The target is the transcriptional activator HlyU, from the PVC group.

HlyU sequence: MKPCNFEIFELQADLYQTMASPKRLAIVELLSHGEQCVGAIAETLDSSVSAISQHLRNMKDKNVVVTRKDAQTVYYRLKNPKIIEGCHLVREILLEEMEAQGRKARDYDEETVLTN

Starting antibody Fv, the first parent: VH: QVQLQQSRAELARPGASVKMSCKASGYFFNINNMQWVKQRPGQALEWIGYIVPVTGDTKNNQKFKDKATLTADKSSSTAYMQLSSLTSDDSAVYYCAREYQYSMYWGQGTTLTVSS VL: DIVLTQSPAILSVTPGDSVSLSCRASQSVDDNLHWYQQRSHESPRLLITYAQFLVSGIPSRFSGNGSGTDFTLNINSVETEDFGMYFCQQSMQSPYTFGGGTKLEIK

Co-folded model of the target and the binder:
């Protein structure tokens, strides 16, 4: 029996752990619409600038986001937009399960997620 | 689907002011930056600036600092650009544009003609 | 200001040809470089964002590469609808700037 090379699974798990936060998932959804500065993210998610900054630093360290600096303003964006497709596919699984249980999946669709 | 509807063509005298509008429909007005771009006939595009509707913050090209004022009205999903102290150099087509899902959606343009 | 220099100014080709358009930045913009198409009397249309990402709805014959200061837009097998102006634009820092454009015309 040949041993499995677990390296790719360890890399995937590390990415999933970075994404294992409701706030960081919300940040990914917001950044799916384009780059944003910390103030705009904080305002949109009704969170403190300090809290959002900590999440973004974690996500940057894990290569989920990248930055550019323009004068005193730092802008964040998703490093690779394909992460959006992955997040939405996982959400589709959750919504299918919710419908099977008789819950309203519409309350969690893309349009309403950021407006509540 | 994202649509940007710009206000009608303007005819103005030198020294006057005009205020153009850009109404967004379909998706989140508050989250994405609304860009403004100038194009004179046969010329390259010039970036004027953007507004972040959720915070009201703006970033302006220094060239247009005393020329263009950017505002937004969240309740009507409308961005505005006021051009002041008009000269013949201000005659151009003005576009609004916004990023959404790593695409860019453009208004149809507003033509400004400044003549004595 | 970051100056974007596009070359060639005019590119005359026959449909079916493959072409490359160049954009050079006066200083590094990392991957903050975007490619637009503009046909006569139309609004600009974004083709490639952040140097290499194909925008949804844009044909796969378009691709982009480069980073830092040297960028290329590739059109594999030009179609008649592709003739028009192409601009690069940087979003690394204010003021955001556009290149002077390359006109793609039928030979």
């Amino acid at each position: 029996m040949k041993p499995c090379n677990f390296e790719i699974f360890e890399l995937q798990a590390d990415l999933y752990q970075t994404m294992a936060s409701p706030k960081r998932l919300a940040i990914v959804e917001l950044l799916s619409h384009g780059e944003q500065c910390v103030g705009a993210i904080a305002e949109t998610l009704d969170s403190s600038v300090s809290a959002i900054s900590q999440h973004l630093r974690n996500m940057k360290d894990k290569n989920v986001v990248v930055t550019r600096k323009d004068a005193q303003t730092v802008y964040y964006r998703l490093k690779n937009p394909k992460i959006i497709e992955g997040c939405h596919l996982v959400r589709e699984i959750l919504l299918e399960e919710m419908e099977a249980q008789g819950r309203k999946a519409r309350d969690y669709d893309e349009e309403t997620v950021l407006t509540n | 689907q994202v649509q940007l509807q710009q206000s009608r063509a303007e005819l103005a005298r030198p020294g006057a002011s005009v205020k153009m509008s850009c109404k967004a429909s379909g998706y989140f007005f508050n989250i994405n930056n609304m860009q403004w771009v100038k194009q004179r006939p046969g010329q390259a595009l010039e970036w004027i600036g953007y507004i972040v509707p959720v915070t009201g913050d703006t970033k302006n090209n220094q060239k247009f600092k005393d020329k263009a004022t950017l505002t937004a009205d969240k309740s009507s999903s409308t961005a505005y650009m006021q051009l002041s102290s008009l000269t013949s150099d201000d005659s151009a087509v003005y576009y609004c544009a916004r990023e959404y899902q790593y695409s860019m959606y453009w208004g149809q343009g507003t033509t400004l003609t400044v003549s004595s | 200001d970051i100056v974007l220099t596009q070359s060639p100014a005019i590119l005359s080709v026959t449909p079916g040809d493959s072409v490359s358009l160049s954009c050079r930045a006066s200083q590094s913009v990392d991957d903050n470089l975007h490619w637009y198409q503009q046909r006569s009397h139309e609004s600009p249309r974004l083709l490639i964002t952040y140097a290499q990402f194909l925008v949804s709805g844009i044909p796969s014959r378009f691709s982009g590469n480069g980073s830092g200061t040297d960028f290329t837009l590739n059109i594999n097998s030009v179609e008649t609808e592709d003739f028009g102006m192409y601009f690069c634009q940087q979003s690394m820092q204010s003021p955001y700037t556009f290149g002077g454009g390359t006109k793609l015309e039928i030979k």

Every statement about structure or binding here comes from a computation; nothing was measured.

The first candidate carried three mutations, numbered, like all that follow, sequentially along each chain. VH Ile31Tyr was in CDR-H1, where Ile31 packed on HlyU Leu30, Thr44 and Leu114 and its backbone hydrogen-bonded to Gln36. VH Tyr100Asn replaced a CDR-H3 contact with His33, and VL Tyr50Gln a CDR-L2 contact with Arg77. Predicted affinity decreased greatly, and the parent stayed. The model gave no reliable placement, so no new contacts can be read; two aromatic rings were lost, which may have contributed.

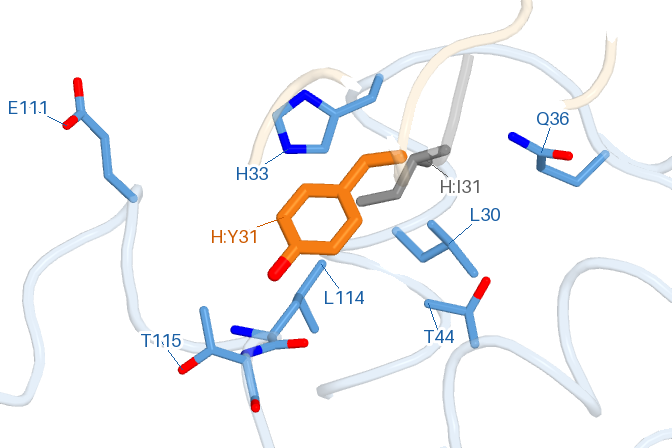
Close-up of VH Ile31Tyr, with the old side chain in gray, the new one in orange and HlyU Leu30, His33, Gln36, Thr44, Glu111, Leu114 and Thr115 in blue. These views use one predicted model apiece and draw its polar contacts as dashes; the text counts only contacts that most of the models share.

The next candidate combined VH Val54Leu, VL Phe53Val and VL Tyr96Trp. In the parent, Val54 (CDR-H2) packed on HlyU Ala40 and Glu43, Phe53 (CDR-L2) on Asn80 and Pro81, and Tyr96 (CDR-L3) both packed on and hydrogen-bonded to Arg68. Predicted binding was reduced, so the parent was kept. Leu54 and Trp96 held no steady contact, and Val53 kept only Pro81. The smaller Val side chain probably covered less of that surface.

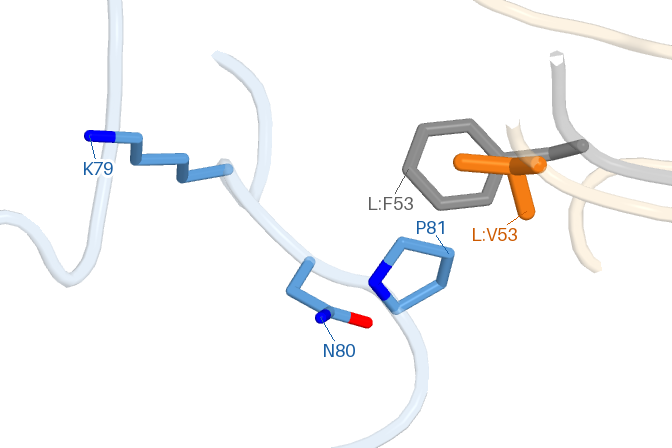
Close-up of VL Phe53Val, with HlyU Lys79, Asn80 and Pro81.

VH Ile31Val, Thr55Lys and Glu99Thr came next. Ile31 had the contacts described above, Thr55 (CDR-H2) packed on HlyU Ala40, and Glu99 (CDR-H3) on Gly34. Predicted binding was essentially unchanged, and the parent was retained. Val31 kept Leu30 and the backbone hydrogen bond to Gln36, Lys55 had only marginal contact with Glu43, and Thr99 shifted to His33. Elsewhere, VL Ser94 lost its hydrogen bond to Asp70. Val is nearly as greasy as Ile, which may be why the change was tolerated.

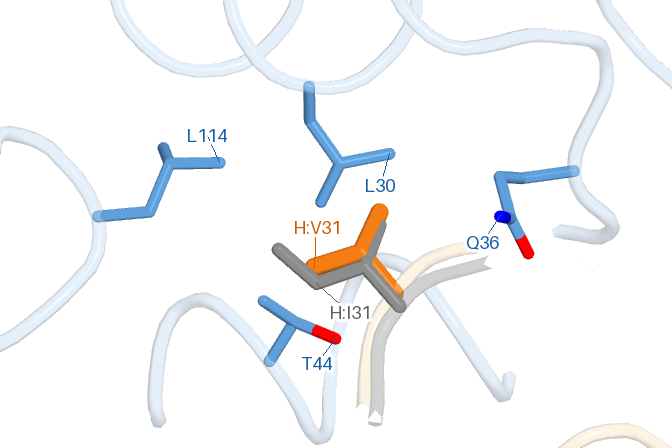
Close-up of VH Ile31Val, with HlyU Leu30, Gln36, Thr44 and Leu114.

Another candidate changed only the light chain: VL Asn32Ser and Tyr50Asp. Asn32 (CDR-L1) lay at the fringe of HlyU Arg68 and Arg77, while Tyr50 packed on Arg77. The pair is predicted to be severely damaging, and the parent stood. With no dependable pose, the contacts cannot explain why; an acid near Arg77 might have looked favorable on charge alone.

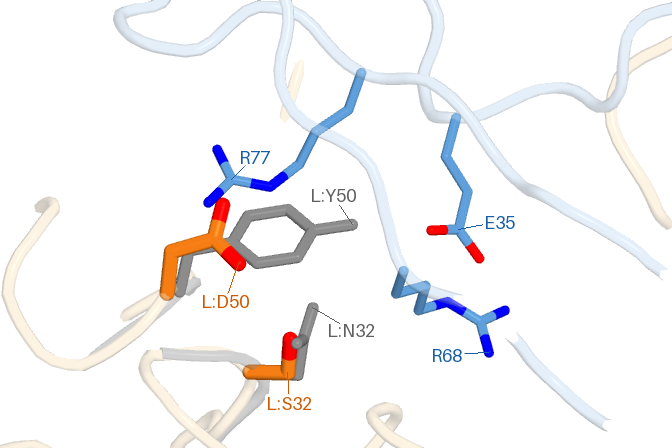
Close-up of VL Tyr50Asp and Asn32Ser, laid onto the earlier design's pose, with HlyU Glu35, Arg68 and Arg77.

VH Ile31Leu was then joined by VL Tyr50Pro and Tyr96His, again replacing the Ile31 contacts, the Tyr50 packing on HlyU Arg77 and the Tyr96 contacts with Arg68. This candidate is expected to reduce affinity strongly, leaving the parent in place. Once more no trustworthy pose emerged, so blame cannot be divided among the three, though Pro lacks the aromatic ring that had covered Arg77.

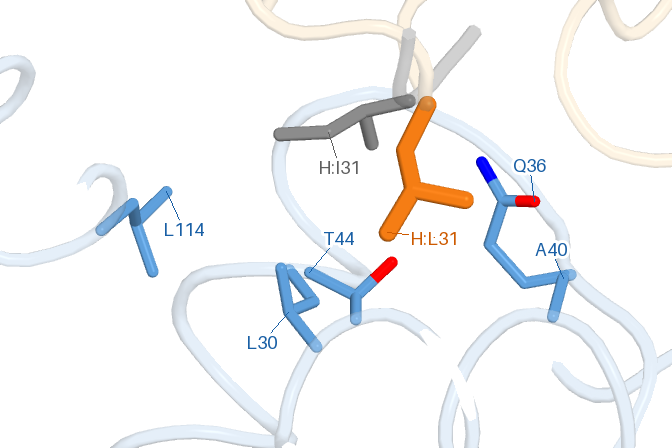
Close-up of VH Ile31Leu, with HlyU Leu30, Gln36, Ala40, Thr44 and Leu114.

The following candidate held VH Thr55Arg, VH Tyr102Glu and VL Phe53Trp. Tyr102, in CDR-H3, packed on HlyU Ser32, Gly34, Leu78, Pro81 and Ile84, and its side chain hydrogen-bonded to the backbone of Leu31 and Leu78. Thr55 touched Ala40, and Phe53 touched Asn80 and Pro81. Predicted affinity decreased, and the parent remained. Arg55 formed a salt bridge with Glu43 and Trp53 kept its neighbors, but Glu102 retained only Pro81, Ile84 and a backbone bond to Ser32. Its charge also sat near Glu85, a likely repulsion.

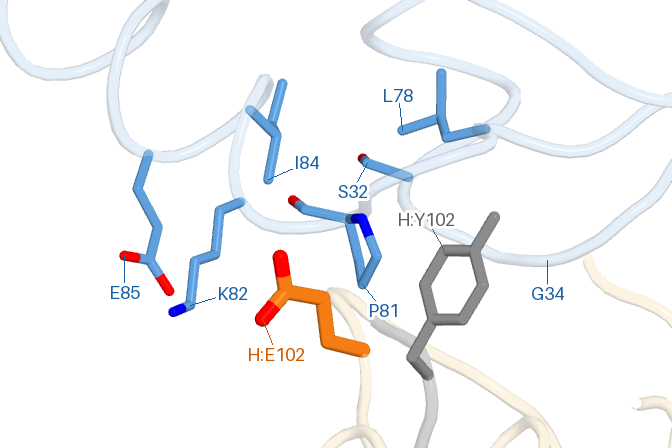
Close-up of VH Tyr102Glu, with HlyU Ser32, Gly34, Leu78, Pro81, Lys82, Ile84 and Glu85.

VH Phe28Lys, VL Asn32Tyr and VL Ser94Phe were tested together. Phe28 (CDR-H1) packed on HlyU His33, Glu111, Leu114 and Thr115; Asn32 made only slight contact with Arg68 and Arg77; Ser94 (CDR-L3) hydrogen-bonded to Asp70. Predicted binding was improved, and all three mutations passed into the new parent. Lys28 kept only light contact with Glu111 and Thr115. Tyr32 packed on both arginines and hydrogen-bonded to Arg77, while Phe94 packed on Arg68, Asp70 and Tyr75. The added aromatic surface probably helped, although VH Tyr50 and Tyr102 each lost a hydrogen bond.

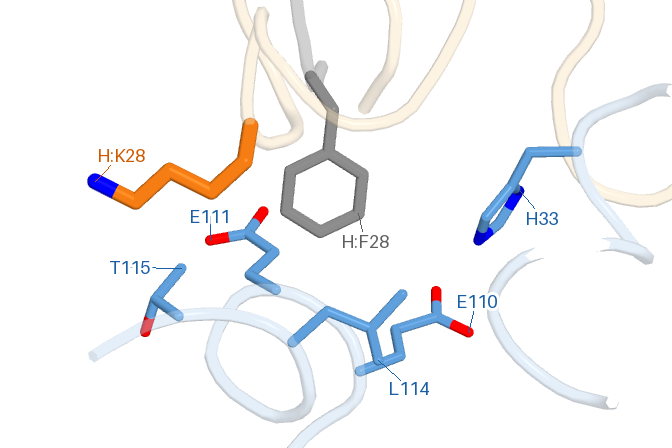
Close-up of VH Phe28Lys, with HlyU His33, Glu110, Glu111, Leu114 and Thr115.

From this parent came VH Lys28Tyr, VH Thr55Leu and VL Ser91Asp. Lys28 lightly touched HlyU Glu111 and Thr115, Thr55 packed on Ala40, and the backbone of Ser91 (CDR-L3) hydrogen-bonded to Arg68. The combination is predicted to be highly damaging, and the parent was unchanged. Yet Tyr28 packed on Glu111 and bonded to the backbone of Glu110, Leu55 added Gly39 and Glu43, and Asp91 kept its bond. The contacts do not explain the result.

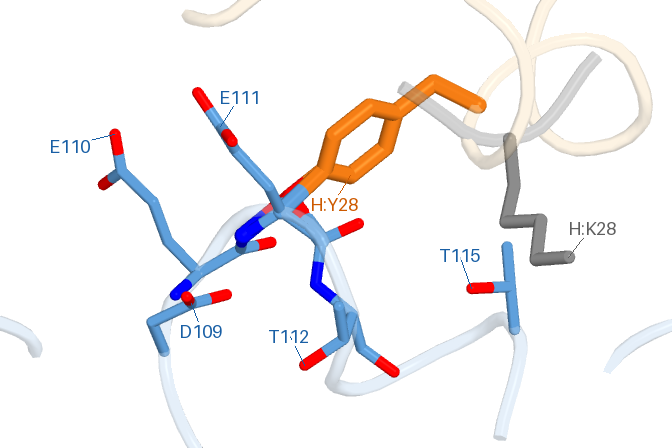
Close-up of VH Lys28Tyr, with HlyU Asp109, Glu110, Glu111, Thr112 and Thr115.

VH Tyr102Met, VL Asp31Tyr and VL Tyr50Gln followed. Tyr102 now packed on HlyU Ser32, Leu78 and Pro81, with a backbone bond to Ser32; Asp31 (CDR-L1) formed a salt bridge with Arg77, on which Tyr50 also packed. Predicted affinity fell, so the parent was kept. Met102 lost Leu78, and Tyr31 found no steady partner, whereas Gln50 held Arg77 and added a hydrogen bond. Losing the charge pair at position 31 is a plausible cause.

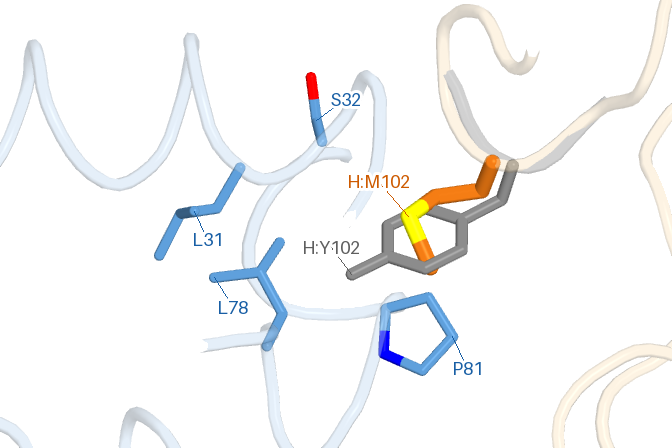
Close-up of VH Tyr102Met, with HlyU Leu31, Ser32, Leu78 and Pro81.

Next were VH Gln101Thr, VH Tyr102Trp and VL Tyr96Val. Gln101 (CDR-H3) contacted HlyU Ser32, His33 and Glu110, Tyr102 had the contacts just described, and Tyr96 now hydrogen-bonded to Glu35. Predicted binding was reduced; the parent did not change. Thr101 kept only its backbone bond to Ser32, Trp102 only Pro81, and Val96 nothing steady. Val cannot replace the hydrogen bond of the Tyr side chain, which may be part of the reason.

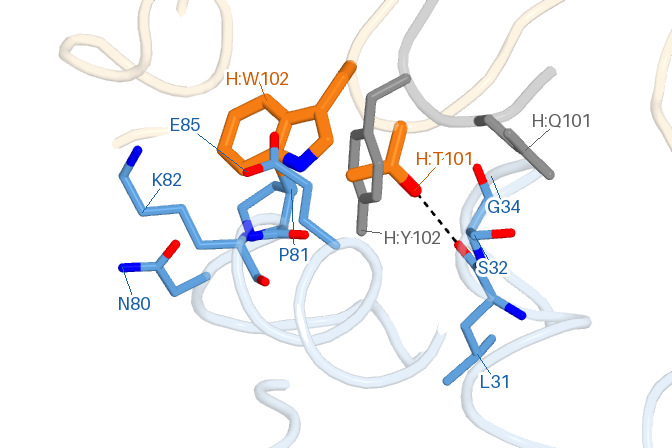
Close-up of VH Tyr102Trp and Gln101Thr, with HlyU Leu31, Ser32, Gly34, Asn80, Pro81, Lys82 and Glu85.

A two-mutation candidate paired VH Tyr50Arg with VH Tyr102Phe. Tyr50 (CDR-H2) was only just in reach of HlyU Tyr75, and Tyr102 packed on Ser32, Leu78 and Pro81. The pair is predicted to be advantageous, and both mutations entered the new parent. Arg50 hydrogen-bonded to Tyr75, and Phe102 kept its contacts while adding Ile84. VH Lys59 also gained a salt bridge with Asp70. A nonpolar ring probably suits the greasy Leu78, Pro81 and Ile84 patch, but the two effects were not separated.

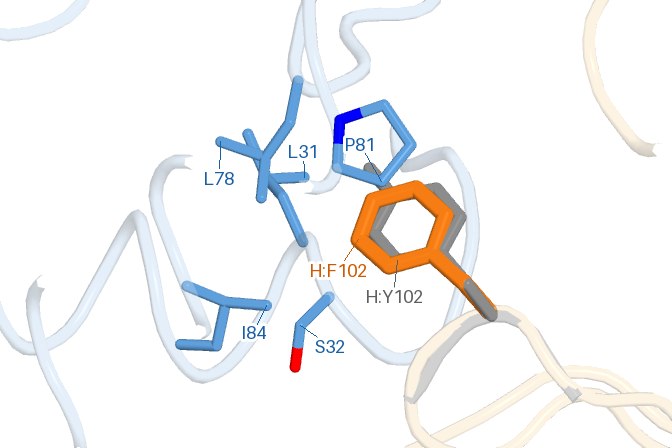
Close-up of VH Tyr102Phe, with HlyU Leu31, Ser32, Leu78, Pro81 and Ile84.

VH Asn33Ser and VL Phe94Tyr were then tried. Asn33 (CDR-H1) hydrogen-bonded to HlyU Gln36 and the backbone of Glu35; Phe94 packed on Arg68, Asp70 and Tyr75. Predicted affinity decreased, and the parent held. Tyr94 kept its packing and gained hydrogen bonds to Arg68 and Asp70, but Ser33 had little more than a graze of Gln36. The shorter side chain may not have reached its former partners.

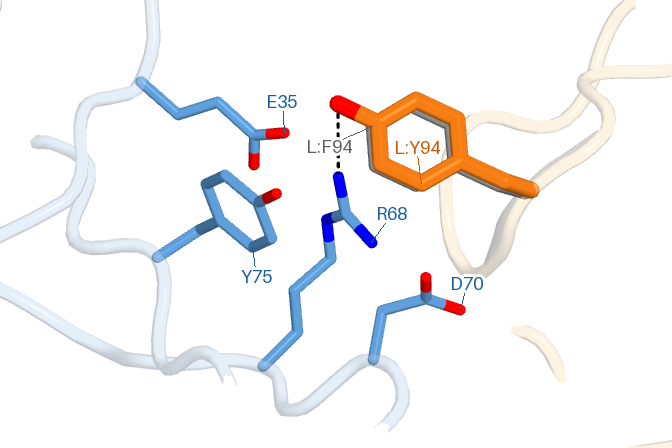
Close-up of VL Phe94Tyr, with HlyU Glu35, Arg68, Asp70 and Tyr75.

VH Lys28Ala, VH Asn32His and VL Asp31Lys formed another candidate. Lys28 lightly touched HlyU Leu114, Asn32 (CDR-H1) packed on His33, and Asp31 paired with Arg77. Affinity is expected to be sharply reduced, so the parent carried on. His32 gained a hydrogen bond to His33, but VH Tyr27 lost its own contacts there, and Lys31 had no steady contact. Putting a positive charge near Arg77 was probably unfavorable.

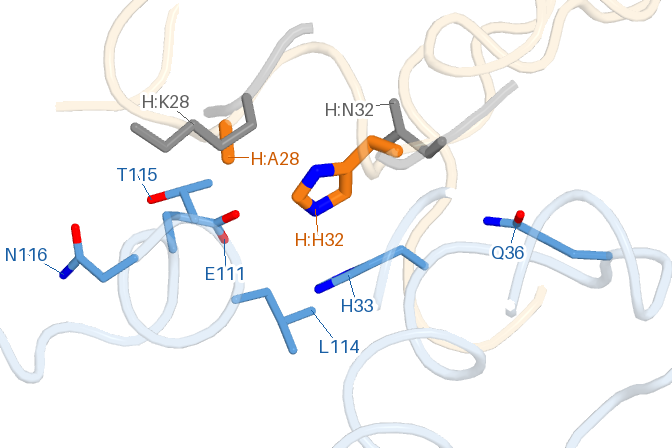
Close-up of VH Asn32His and Lys28Ala, with HlyU His33, Gln36, Glu111, Leu114, Thr115 and Asn116.

Two neighbors in CDR-H1 changed next: VH Asn32Asp and Asn33Arg, replacing the packing on HlyU His33 and the hydrogen bonds to Glu35 and Gln36. Predicted binding was reduced, and the parent stayed. Asp32 hydrogen-bonded to His33, and Arg33 made a salt bridge with Glu35. However, Tyr27 lost His33 and Lys59 lost its salt bridge with Asp70, losses that may have outweighed the new charge pair.

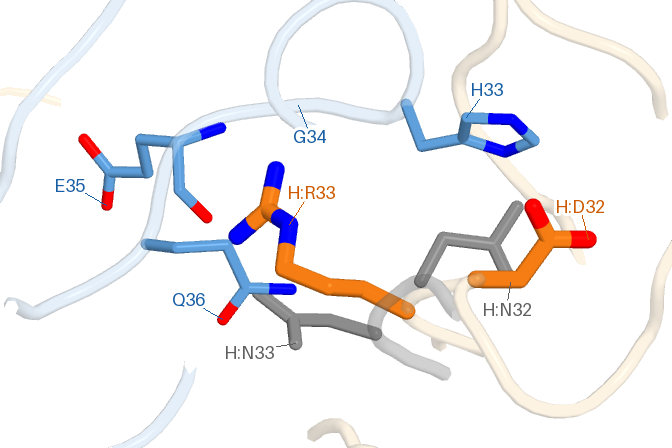
Close-up of VH Asn33Arg and Asn32Asp, with HlyU His33, Gly34, Glu35 and Gln36.

VH Tyr27His, VL Asp31Gly and VL Phe94Tyr were also combined. Tyr27 (CDR-H1) packed on HlyU His33 and Glu111 and hydrogen-bonded to His33; Asp31 and Phe94 had their usual contacts. The set is predicted to be strongly damaging, and the parent was kept. His27 only skimmed Glu110, Gly31 had no steady contact, and Tyr94 lost Arg68. Gly has no charged side chain to pair with Arg77, a likely contributor.

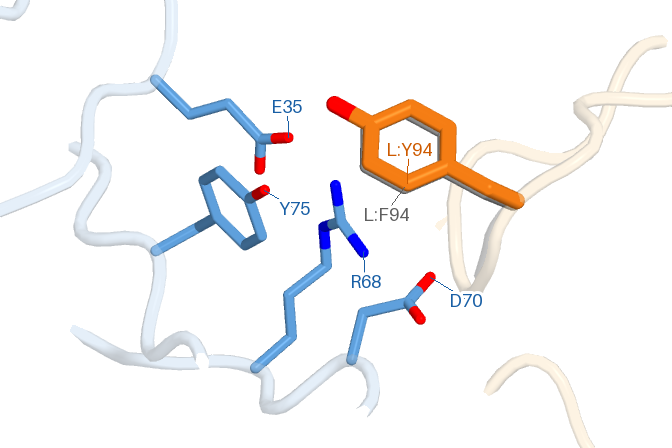
Close-up of VL Phe94Tyr, with HlyU Glu35, Arg68, Asp70 and Tyr75.

That was the last candidate. The best design is therefore the parent with VH Phe28Lys, Tyr50Arg and Tyr102Phe and VL Asn32Tyr and Ser94Phe, whose predicted binding is far better than the starting antibody's.

Best design: VH: QVQLQQSRAELARPGASVKMSCKASGYKFNINNMQWVKQRPGQALEWIGRIVPVTGDTKNNQKFKDKATLTADKSSSTAYMQLSSLTSDDSAVYYCAREYQFSMYWGQGTTLTVSS VL: DIVLTQSPAILSVTPGDSVSLSCRASQSVDDYLHWYQQRSHESPRLLITYAQFLVSGIPSRFSGNGSGTDFTLNINSVETEDFGMYFCQQSMQFPYTFGGGTKLEIK

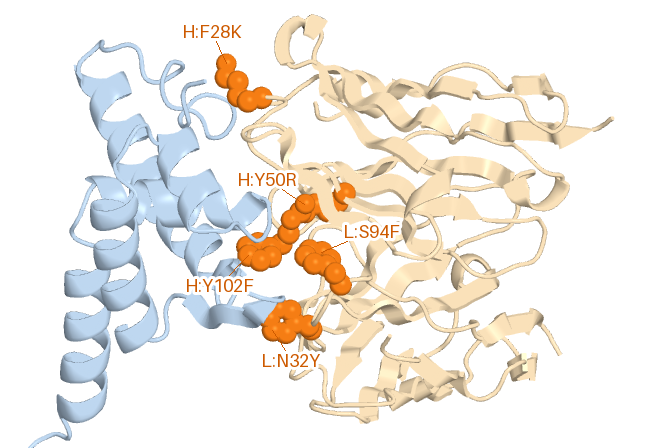
The whole final complex, with HlyU in pale blue, the antibody in pale orange and the side chains that differ from the start as orange spheres.

The predictions favor a binder that meets this HlyU surface with aromatic rings, well-placed charges and a few polar contacts. On VH, position 102 favors Phe against Leu78, Pro81 and Ile84; Glu, Met and Trp all appeared in weaker candidates. Position 31 favors a compact greasy residue: Val was tolerated, while Leu and Tyr came with large predicted losses. Asn33 suits Glu35 and Gln36, Tyr27 suits His33, and Arg50 can reach Tyr75.

On VL, Asp31 is best left to pair with Arg77, since Tyr, Lys and Gly each lost that bridge in weaker candidates. Tyr32 and Tyr50 cover the same arginine, and Gln, Asp and Pro at position 50 never accompanied a gain. Phe94 is favored over Tyr against Arg68, Asp70 and Tyr75, and Tyr96 over Trp, His or Val. What to avoid is an acid near Glu85, a positive charge near Arg77, and trading an established contact for a new one nearby. Because every candidate combined mutations, these are leanings, not isolated effects.